Minibinder mutations against the thioesterase YigI

The target is the medium/long-chain acyl-CoA thioesterase YigI from Gammaproteobacteria.

Target sequence: MSDLLELGRWSLSQQPFSCLMETKFEKAEKGDVVLSLDVRDEFKQNYGAVHGGVISYMIDVGLAYAAASEIRDCVTSELKINYLRPAVGEKIVARAKSIHVGSRQVVCECQVFSRHAEEEILVAIGIGTVNRVTDNRQN

Starting binder sequence: GKTASELFFEALRAYLEKDNEKAISVLEELLEKIEKELGPKLSESEKKELKKAKKIVKKVKNDEDLRTIIKLAMKILAENGDDEISPFLYVQQ

The predicted pose of the binder on its target:
């Protein structure tokens, strides 16, 4: 297990909502992270697919951690989500990457997959902006 | 010998693997190394926090105690120039 993955798992374990969701940090490289969760009945909407709110959470956490692997102090400014297909598998996987690392912000993308057995289907995509919190012009 | 950064990751790995006895032992060594190498550079607030953590590590009662020590060590090392520990430090969603 790499040092970066260990830091990511620690950071995730400090987030109460991610602990409630039982989210796992699967891969951590600078600008390239993978998170997952196991689908529970509480995550499903009334027709059996995973609720869009759970998908939105996975994109939000994926974008934040992709950015946080690049910069130290960050907060999500905005995100846009496109829901593409129903998520009907037993695991949700978010693959997030930084696209652009600027002086004040990081732009990231995230793809969310529904996994059933060994098959993954793309169910959503997102793009977002994460801002640095610390103003380093005074340093 | 091991650097403070190497000790931190050893402790963190032990904690994540649920080996609390090893995590405690390595954290104790880490806190002594931080004090020895960074002590003169620490702020008064950081010195106070380090002293508190050194007391807690000698009598860990629960998981929260371990998390407190790890969080303190991480913050001190990152704020005092350890770039290997800076990723994921302050994530807000």
């Amino acid at each position: 297990m790499s040092d970066l993955l260990e830091l990511g798992r620690w950071s995730l374990s400090q987030q109460p909502f991610s602990c409630l969701m039982e989210t796992k940090f699967e891969k951590a490289e600078k600008g390239d992270v993978v998170l997952s969760l196991d689908v529970r009945d509480e995550f499903k909407q009334n027709y059996g697919a995973v609720h869009g709110g759970v998908i939105s959470y996975m994109i939000d956490v994926g974008l934040a951690y992709a950015a946080a692997s690049e910069i130290r102090d960050c907060v999500t400014s905005e995100l846009k989500i496109n829901y593409l297909r129903p998520a009907v598998g037993e695991k949700i996987v978010a693959r997030a990457k930084s696209i652009h690392v600027g002086s004040r912000q990081v732009v990231c993308e995230c793809q969310v997959f529904s996994r059933h057995a060994e098959e993954e289907i793309l169910v959503a995509i997102g793009i977002g902006t994460v801002n640095r919190v610390t103003d380093n012009r005074q340093n | 010998g091991k650097t403070a950064s190497e000790l931190f990751f050893e402790a963190l790995r032990a904690y994540l693997e649920k080996d609390n006895e090893k995590a405690i032992s390595v954290l104790e060594e880490l806190l002594e190394k931080i004090e020895k190498e960074l002590g003169p550079k620490l702020s008064e607030s950081e010195k106070k926090e380090l002293k508190k953590a050194k007391k807690i590590v000698k009598k860990v009662k629960n998981d929260e105690d371990l998390r407190t020590i790890i969080k303190l060590a991480m913050k001190i090392l990152a704020e005092n120039g350890d770039d290997e520990i800076s990723p994921f430090l302050y994530v807000q969603q």

None of these binders has been made or tested, and all structures and binding effects are predictions.

1. The mutant has glutamine in place of binder Met74, which lies in helix 4 against target Trp10. It scores far above the starting design and becomes the parent sequence, against which mutants are compared until one replaces it. Gln74 forms a hydrogen bond with Trp10. An amide probably suits this spot because it can pair with the indole NH, which methionine does poorly.

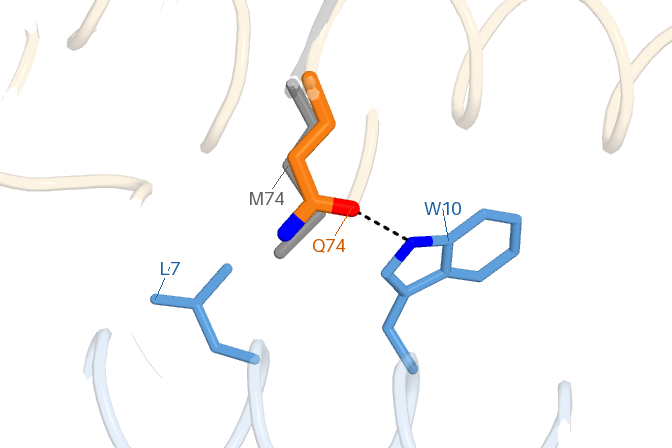
Glutamine in place of Met74 near target Leu7 and Trp10, with the old side chain gray, the new one orange and target residues blue. In every panel, a dashed line is a polar contact in that particular model; the text counts only contacts that most of the models share.

2. Alanine goes in place of both Arg13 and Tyr15, and phenylalanine in place of Ile70. Arg13 forms salt bridges with target Asp3 and Glu6, while the other two rest on target Trp10. The calculation strongly disfavors this mutant. Ala15 and Phe70 still touch Trp10, but the salt bridges disappear, as do the hydrogen bonds of binder Arg67 and Gln74. Disturbed packing around the tryptophan may be responsible, though no single mutation can be blamed.

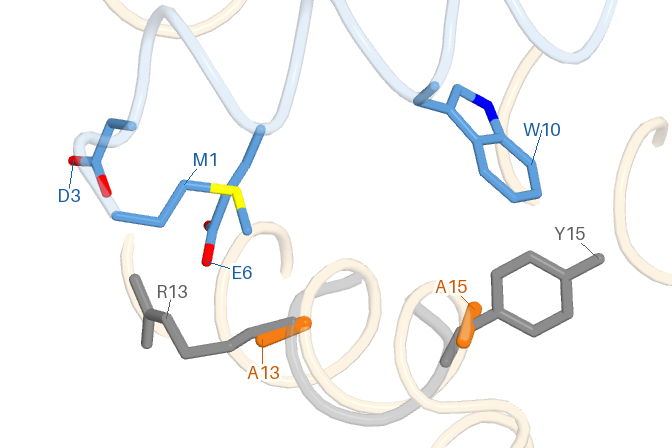
Alanine in place of Arg13 and Tyr15, with target Asp3, Glu6 and Trp10.

3. Here the binder has alanine in place of Ser45, a helix 3 residue with no lasting target contact. The mutant scores about level with the parent sequence, which is retained. Alanine also stays clear of the target, which likely explains the indifference.

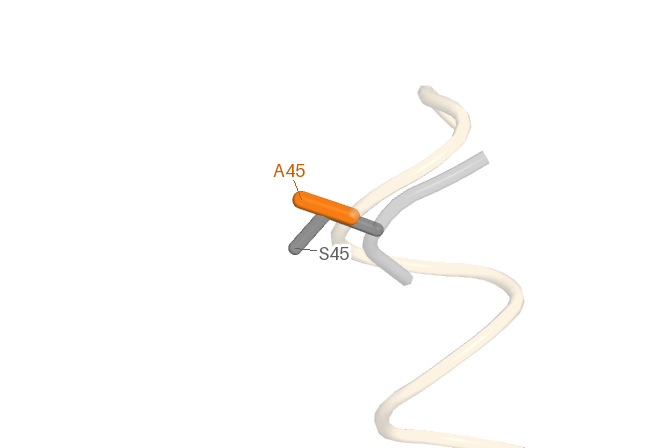
Alanine in place of Ser45, with no target residue near enough to draw.

4. Valine is put in place of Arg67, which lies along target Trp10 and hydrogen-bonds to the side chain and backbone of target Ser13. The result scores below the parent sequence. Valine keeps the Trp10 contact but has no polar tip to reach Ser13, suggesting that hydrophobic contact alone is insufficient here.

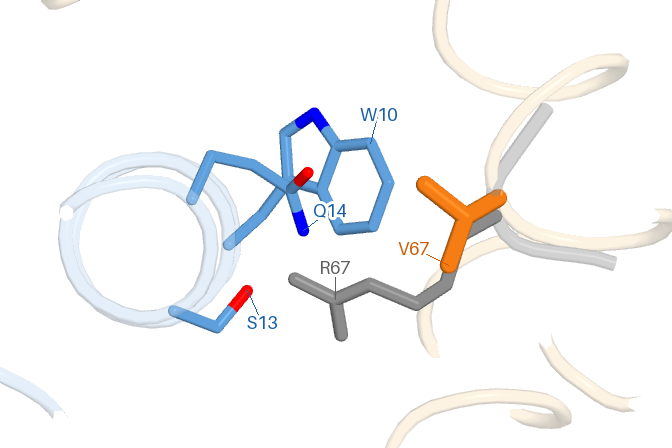
Valine in place of Arg67, with target Trp10, Ser13 and Gln14.

5. This mutant carries valine in place of Leu12, a helix 1 residue nestled against target Glu6, Leu7 and Trp10. It is disfavored by the calculation. Val12 reaches only Trp10, and nearby binder Arg13 loses its salt bridge to target Asp3. The shorter side chain probably leaves a gap between the helices.

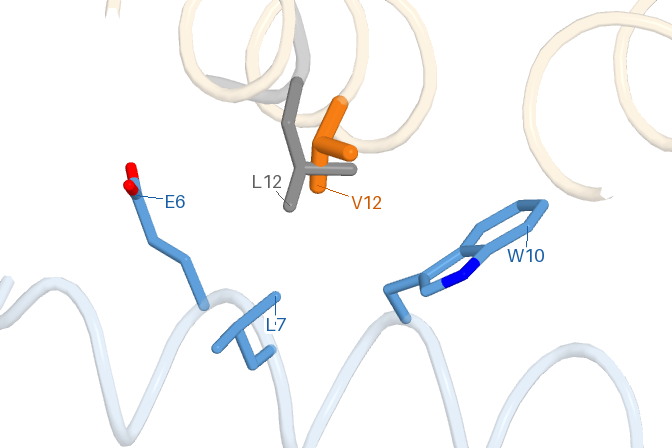
Valine in place of Leu12, with target Glu6, Leu7 and Trp10.

6. The mutations are asparagine in place of Phe8, arginine in place of Tyr90 and glutamate in place of Gln92. Phe8 grazes target Leu7, while Tyr90 and Gln92, in the binder's terminal strand, contact target Asp73 and Val75 and pair with the adjoining backbone. Together they score far below the parent sequence. The pairing survives and Arg90 reaches target Val133, but Asn8 makes no lasting contact and binder Arg67 releases target Ser13. These changes do not readily explain so large a drop.

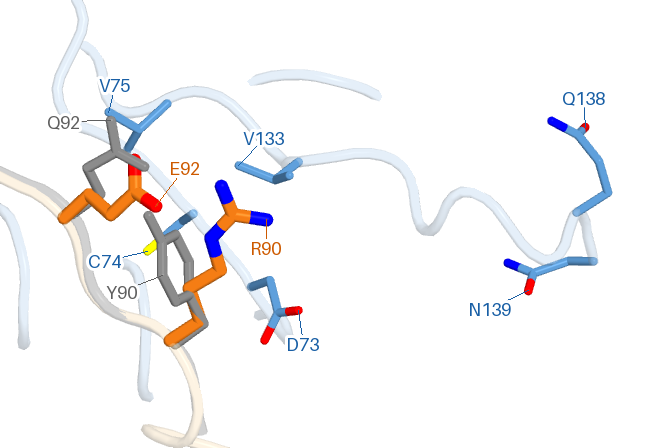
Arginine in place of Tyr90 and glutamate in place of Gln92, with target Asp73, Cys74, Val75 and Val133.

7. The binder takes asparagine in place of Phe88, a loop residue enclosed by target Leu4, Leu7, Gly8, Phe25, Tyr65, Ala68 and Ser69. The calculation disfavors the change. The binder shifts, Asn88 makes only a backbone hydrogen bond to target Asp73, and binder Pro87 leaves the target leucines. A small polar group seems unable to anchor the loop in this largely hydrophobic pocket.

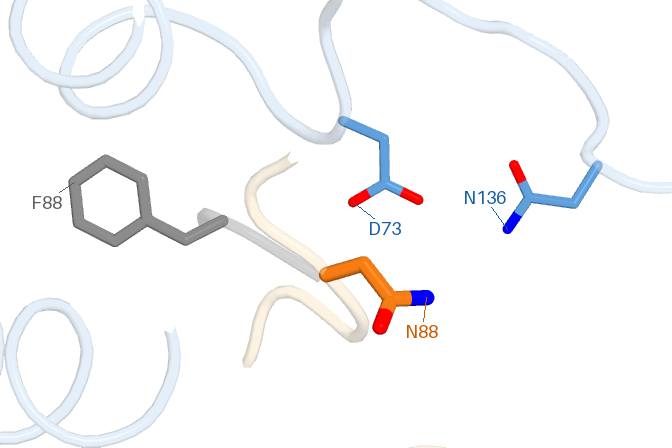
Asparagine in place of Phe88, with the old binder laid onto the new pose, near target Asp73 and Asn136.

8. Valine in place of Leu12 returns, with tyrosine in place of Lys71 and isoleucine in place of Leu89. Leu12 meets target Glu6, Leu7 and Trp10; Lys71 skims target Trp10 and Gln14, and Leu89 skims target Arg72 and Asp73. This combination scores far below the parent sequence. Val12 again keeps only Trp10, Tyr71 stays peripheral, and Ile89 gains backbone hydrogen bonds to target Asp73 and Cys74. Valine alone costs less, so the other mutations appear to add a penalty that their contacts do not explain.

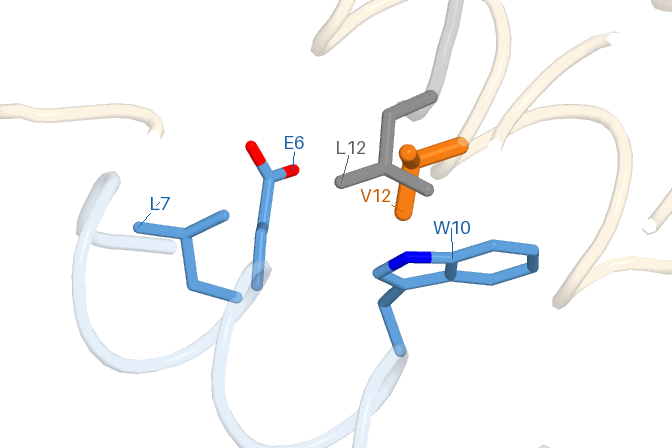
Valine in place of Leu12, beside target Glu6, Leu7 and Trp10.

9. This mutant has valine in place of Phe9, arginine in place of Tyr15 and tyrosine in place of Gln74. Phe9 covers target Asp3 and Leu7, Tyr15 leans on target Trp10, and Gln74 hydrogen-bonds to it. The mutant is heavily disfavored. No reliable binding arrangement emerges, so new contacts cannot be assigned. Altering both binder helices where they hold the target's first helix may be too disruptive.

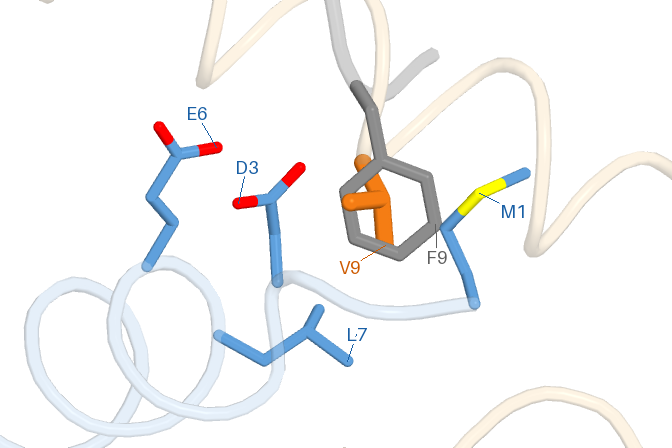
Valine in place of Phe9, with target Asp3, Glu6 and Leu7.

10. Leucine stands in place of Arg67, threonine in place of Gln92 and tyrosine in place of Gln93. On the target, Arg67 contacts Trp10 and Ser13, Gln92 pairs with the Cys74 and Thr76 backbone, and Gln93 hydrogen-bonds to Asp60. The mutant scores below the parent sequence. Thr92 preserves the pairing, and Tyr93 trades Asp60 for a hydrogen bond to target Ser18 and broader packing. Leu67 drops the Ser13 bonds just as valine does, which could account for the decline.

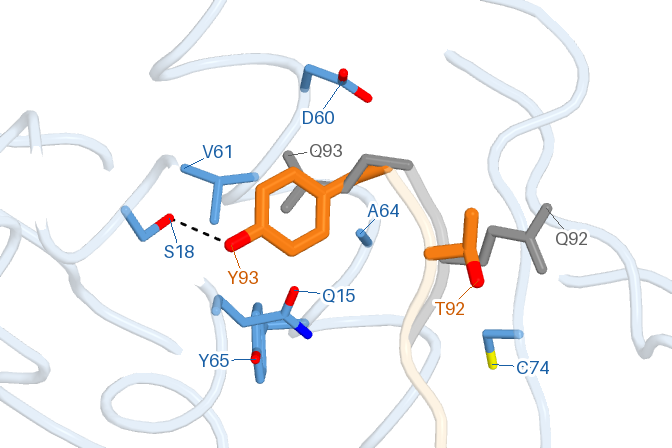
Tyrosine in place of Gln93 and threonine in place of Gln92, with target Ser18, Asp60, Tyr65 and Cys74.

11. The binder receives phenylalanine in place of Leu12, isoleucine in place of Arg13 and methionine in place of Gln93. The old residues contact target Glu6, Leu7 and Trp10, bridge to target Asp3 and Glu6, and hydrogen-bond to target Asp60, respectively. The calculation puts this mutant far below the parent sequence. Phe12 misses Leu7, Ile13 has no lasting contact, and Met93 touches Asp60 without a hydrogen bond. Losses at both ends of the interface probably add up.

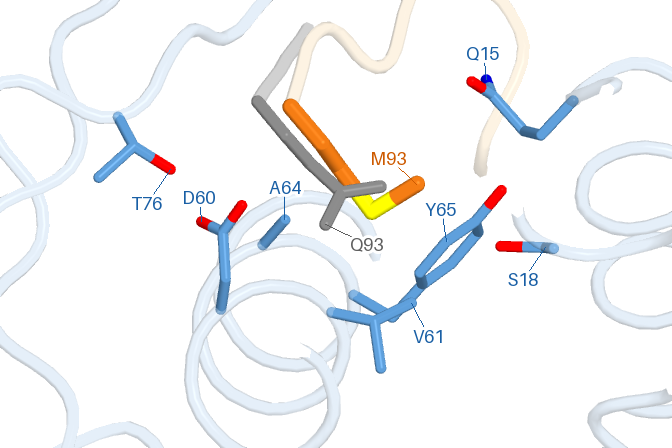
Methionine in place of Gln93, with target Asp60, Val61 and Ala64.

12. Lysine goes in place of Phe9, leucine in place of Phe88 and threonine in place of Gln93. Phe9 touches target Asp3 and Leu7, Phe88 fills the hydrophobic pocket, and Gln93 bonds to target Asp60. The set is disfavored. Lys9 gains a salt bridge to Asp3 but leaves Leu7, Leu88 no longer reaches target Phe25 or Tyr65, and Thr93 only brushes Asp60. The new charge pair apparently cannot offset the lost contacts.

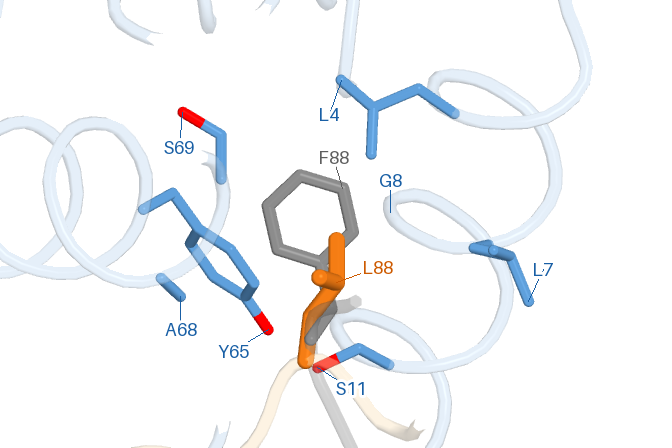
Leucine in place of Phe88, with target Leu4, Leu7, Tyr65 and Ala68.

13. This mutant combines phenylalanine in place of Leu12, tyrosine in place of Lys71 and serine in place of Pro87. Leu12 sits against target Glu6, Leu7 and Trp10, Lys71 is at the fringe near Trp10, and Pro87 rests on target Leu4 and Leu7. It scores far below the parent sequence. The complex cannot be modelled with confidence. Crowding near Trp10 and a more flexible loop are possible causes, but neither is isolated.

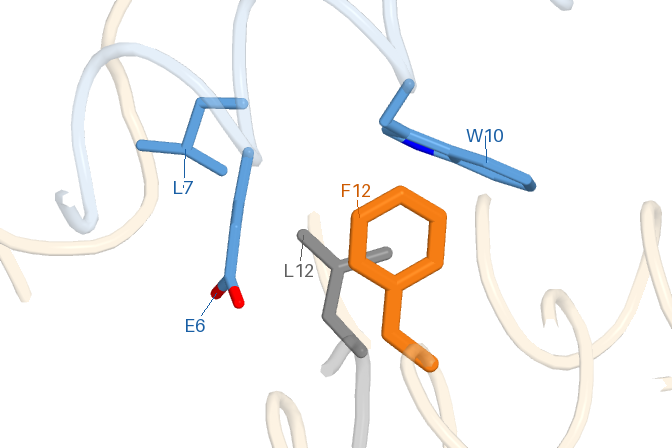
Phenylalanine in place of Leu12, with target Glu6, Leu7 and Trp10.

14. The single mutation is tryptophan in place of Leu89, a loop residue in slight contact with target Arg72 and Asp73. The calculation disfavors it. The binder moves, Trp89 makes only glancing contacts, and binder Pro87 and Tyr90 lose their packing against the target. The large ring seems to displace the loop without finding a snug site.

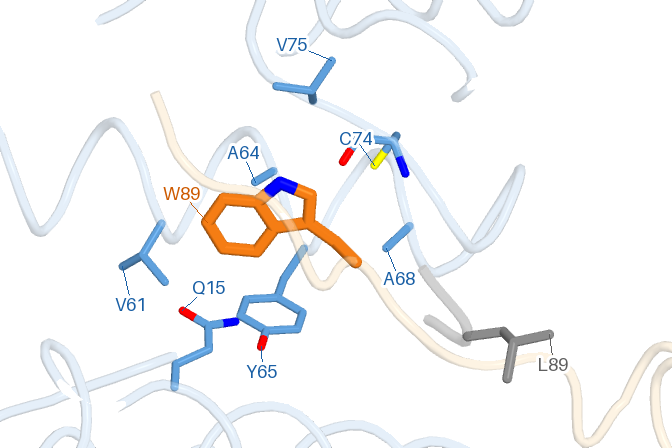
Tryptophan in place of Leu89, with the old binder laid onto the new pose, near target Tyr65, Ala68 and Cys74.

15. Valine is put in place of Tyr15, tryptophan in place of Phe88 and tyrosine in place of Leu89. These residues respectively touch target Trp10, occupy the pocket and graze target Arg72 and Asp73. The mutant scores well below the parent sequence, a large drop. Val15 keeps Trp10, Trp88 fills the pocket and Tyr89 meets Asp73, but the binder shifts and its Leu12 loses target Glu6 and Leu7. Extra bulk in the loop may pull helix 1 out of position.

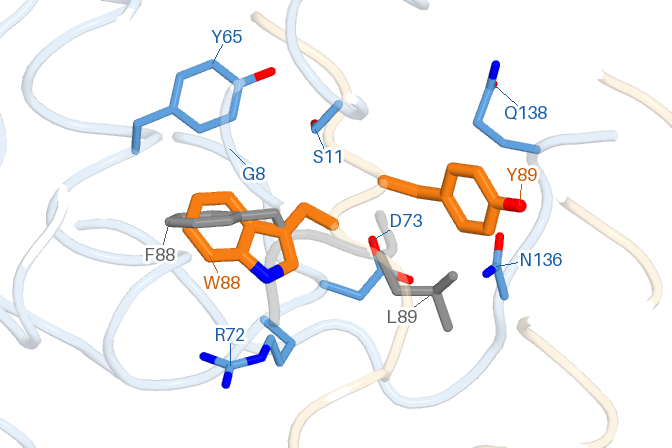
Tryptophan in place of Phe88 and tyrosine in place of Leu89, with target Ser11, Tyr65, Arg72 and Asp73.

16. The mutant has lysine in place of Arg13, the salt-bridge partner of target Asp3 and Glu6. It is neither favored nor disfavored, and the parent sequence stays. Lys13 lies against Glu6 without either bridge. These particular bonds thus seem dispensable, at least while a long, positive side chain remains.

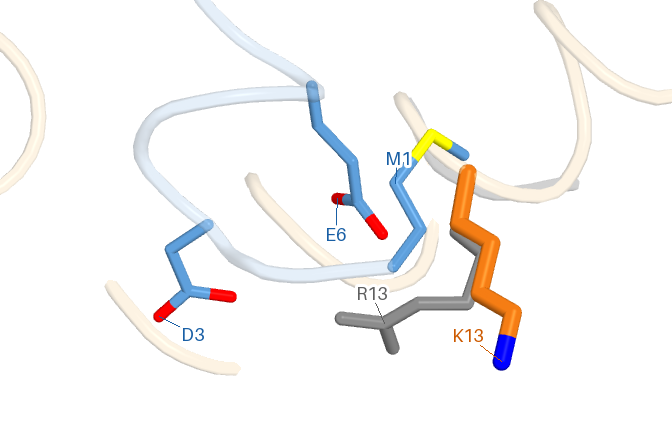
Lysine in place of Arg13, with target Asp3 and Glu6.

17. Leucine goes in place of Ala78, a helix 4 residue that just reaches target Arg72. This scores below the parent sequence. Leu78 makes the same marginal contact, so the contacts offer no clear explanation.

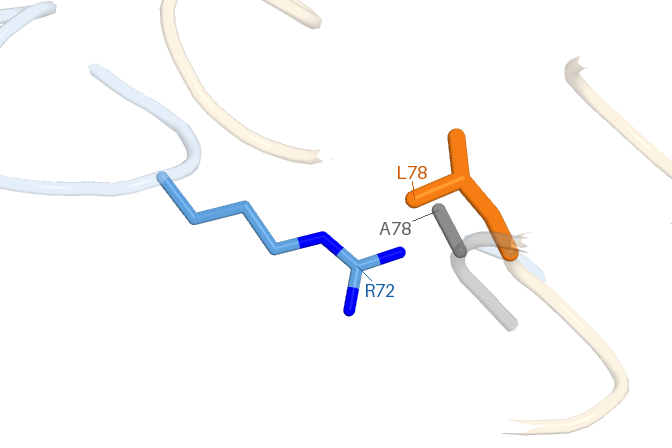
Leucine in place of Ala78, with target Arg72.

18. The mutations are arginine in place of Lys75, aspartate in place of Glu79 and asparagine in place of Gln93. Lys75 and Glu79 lightly touch target Asn139 and Arg72, respectively, and Gln93 bonds to target Asp60. The calculation favors this mutant, and all three mutations enter the parent sequence. Arg75 forms a salt bridge with target Asp73, despite approaching the like-charged Arg72, and Asp79 bridges to Arg72. Asn93 keeps the Asp60 bond and adds one to target Gln15. Better polar matching is the likely reason, though the credit cannot be divided.

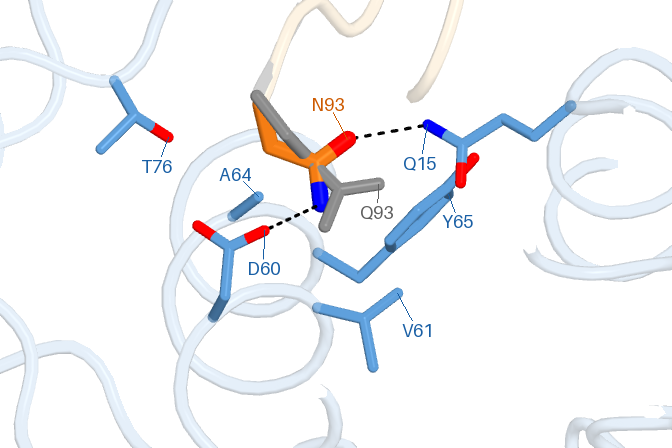
Asparagine in place of Gln93, with target Gln15, Asp60 and Ala64.

19. Methionine stands in place of Phe9, and asparagine in place of both Glu46 and Tyr90. Phe9 contacts target Asp3 and Leu7, Glu46 has no lasting partner, and Tyr90 lies on target Asp73 while pairing with the Arg72 and Cys74 backbone. The mutant scores above the parent sequence and replaces it. Met9 additionally reaches target Glu6, Asn46 grazes target Arg137, and Asn90 keeps the pairing while adding a hydrogen bond to Asp73. Any of these may contribute.

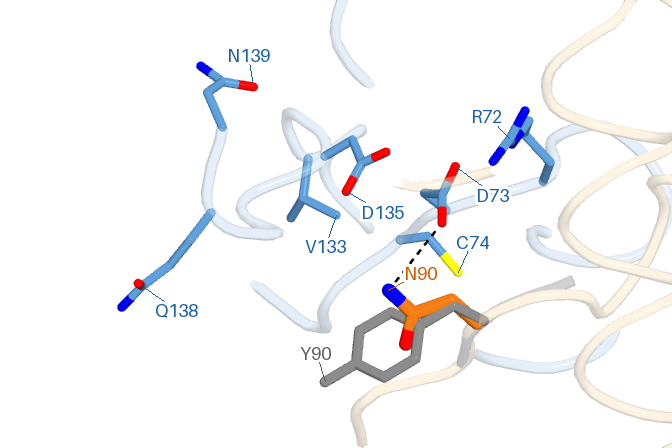
Asparagine in place of Tyr90, with target Arg72, Asp73 and Cys74.

The best design carries the mutations of mutants 1, 18 and 19. It scores far above the start, and its interface is predicted with confidence.

Final binder sequence: GKTASELFMEALRAYLEKDNEKAISVLEELLEKIEKELGPKLSESNKKELKKAKKIVKKVKNDEDLRTIIKLAQRILADNGDDEISPFLNVQN

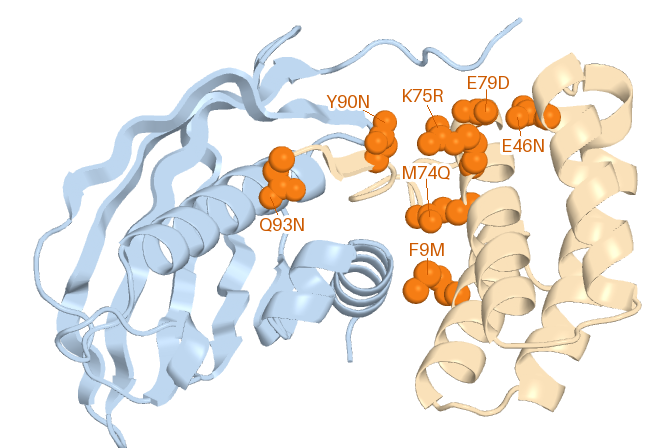
The final complex, with the target pale blue, the binder pale orange and side chains that differ from the start as orange spheres.

The predictions favor a binder that surrounds target Trp10 with both nonpolar and polar groups: leucine at binder position 12, glutamine at 74 to bond with the indole, and arginine at 67 to reach target Ser13. They also favor phenylalanine at 88, in the pocket lined by target Leu4, Leu7, Phe25 and Tyr65, followed by a strand paired with the backbone from target Arg72 to Thr76.

With support only from combined mutations, the predictions favor methionine at binder position 9, arginine at 75 and aspartate at 79 opposite target Asp73 and Arg72, and small amides at 90 and 93 facing target Asp73 and Asp60. Position 13 accepts arginine or lysine, and position 45 serine or alanine. The calculation disfavors shortening binder Leu12, making position 67 purely hydrophobic, putting a small polar residue at 88, and adding bulk at 78 or 89.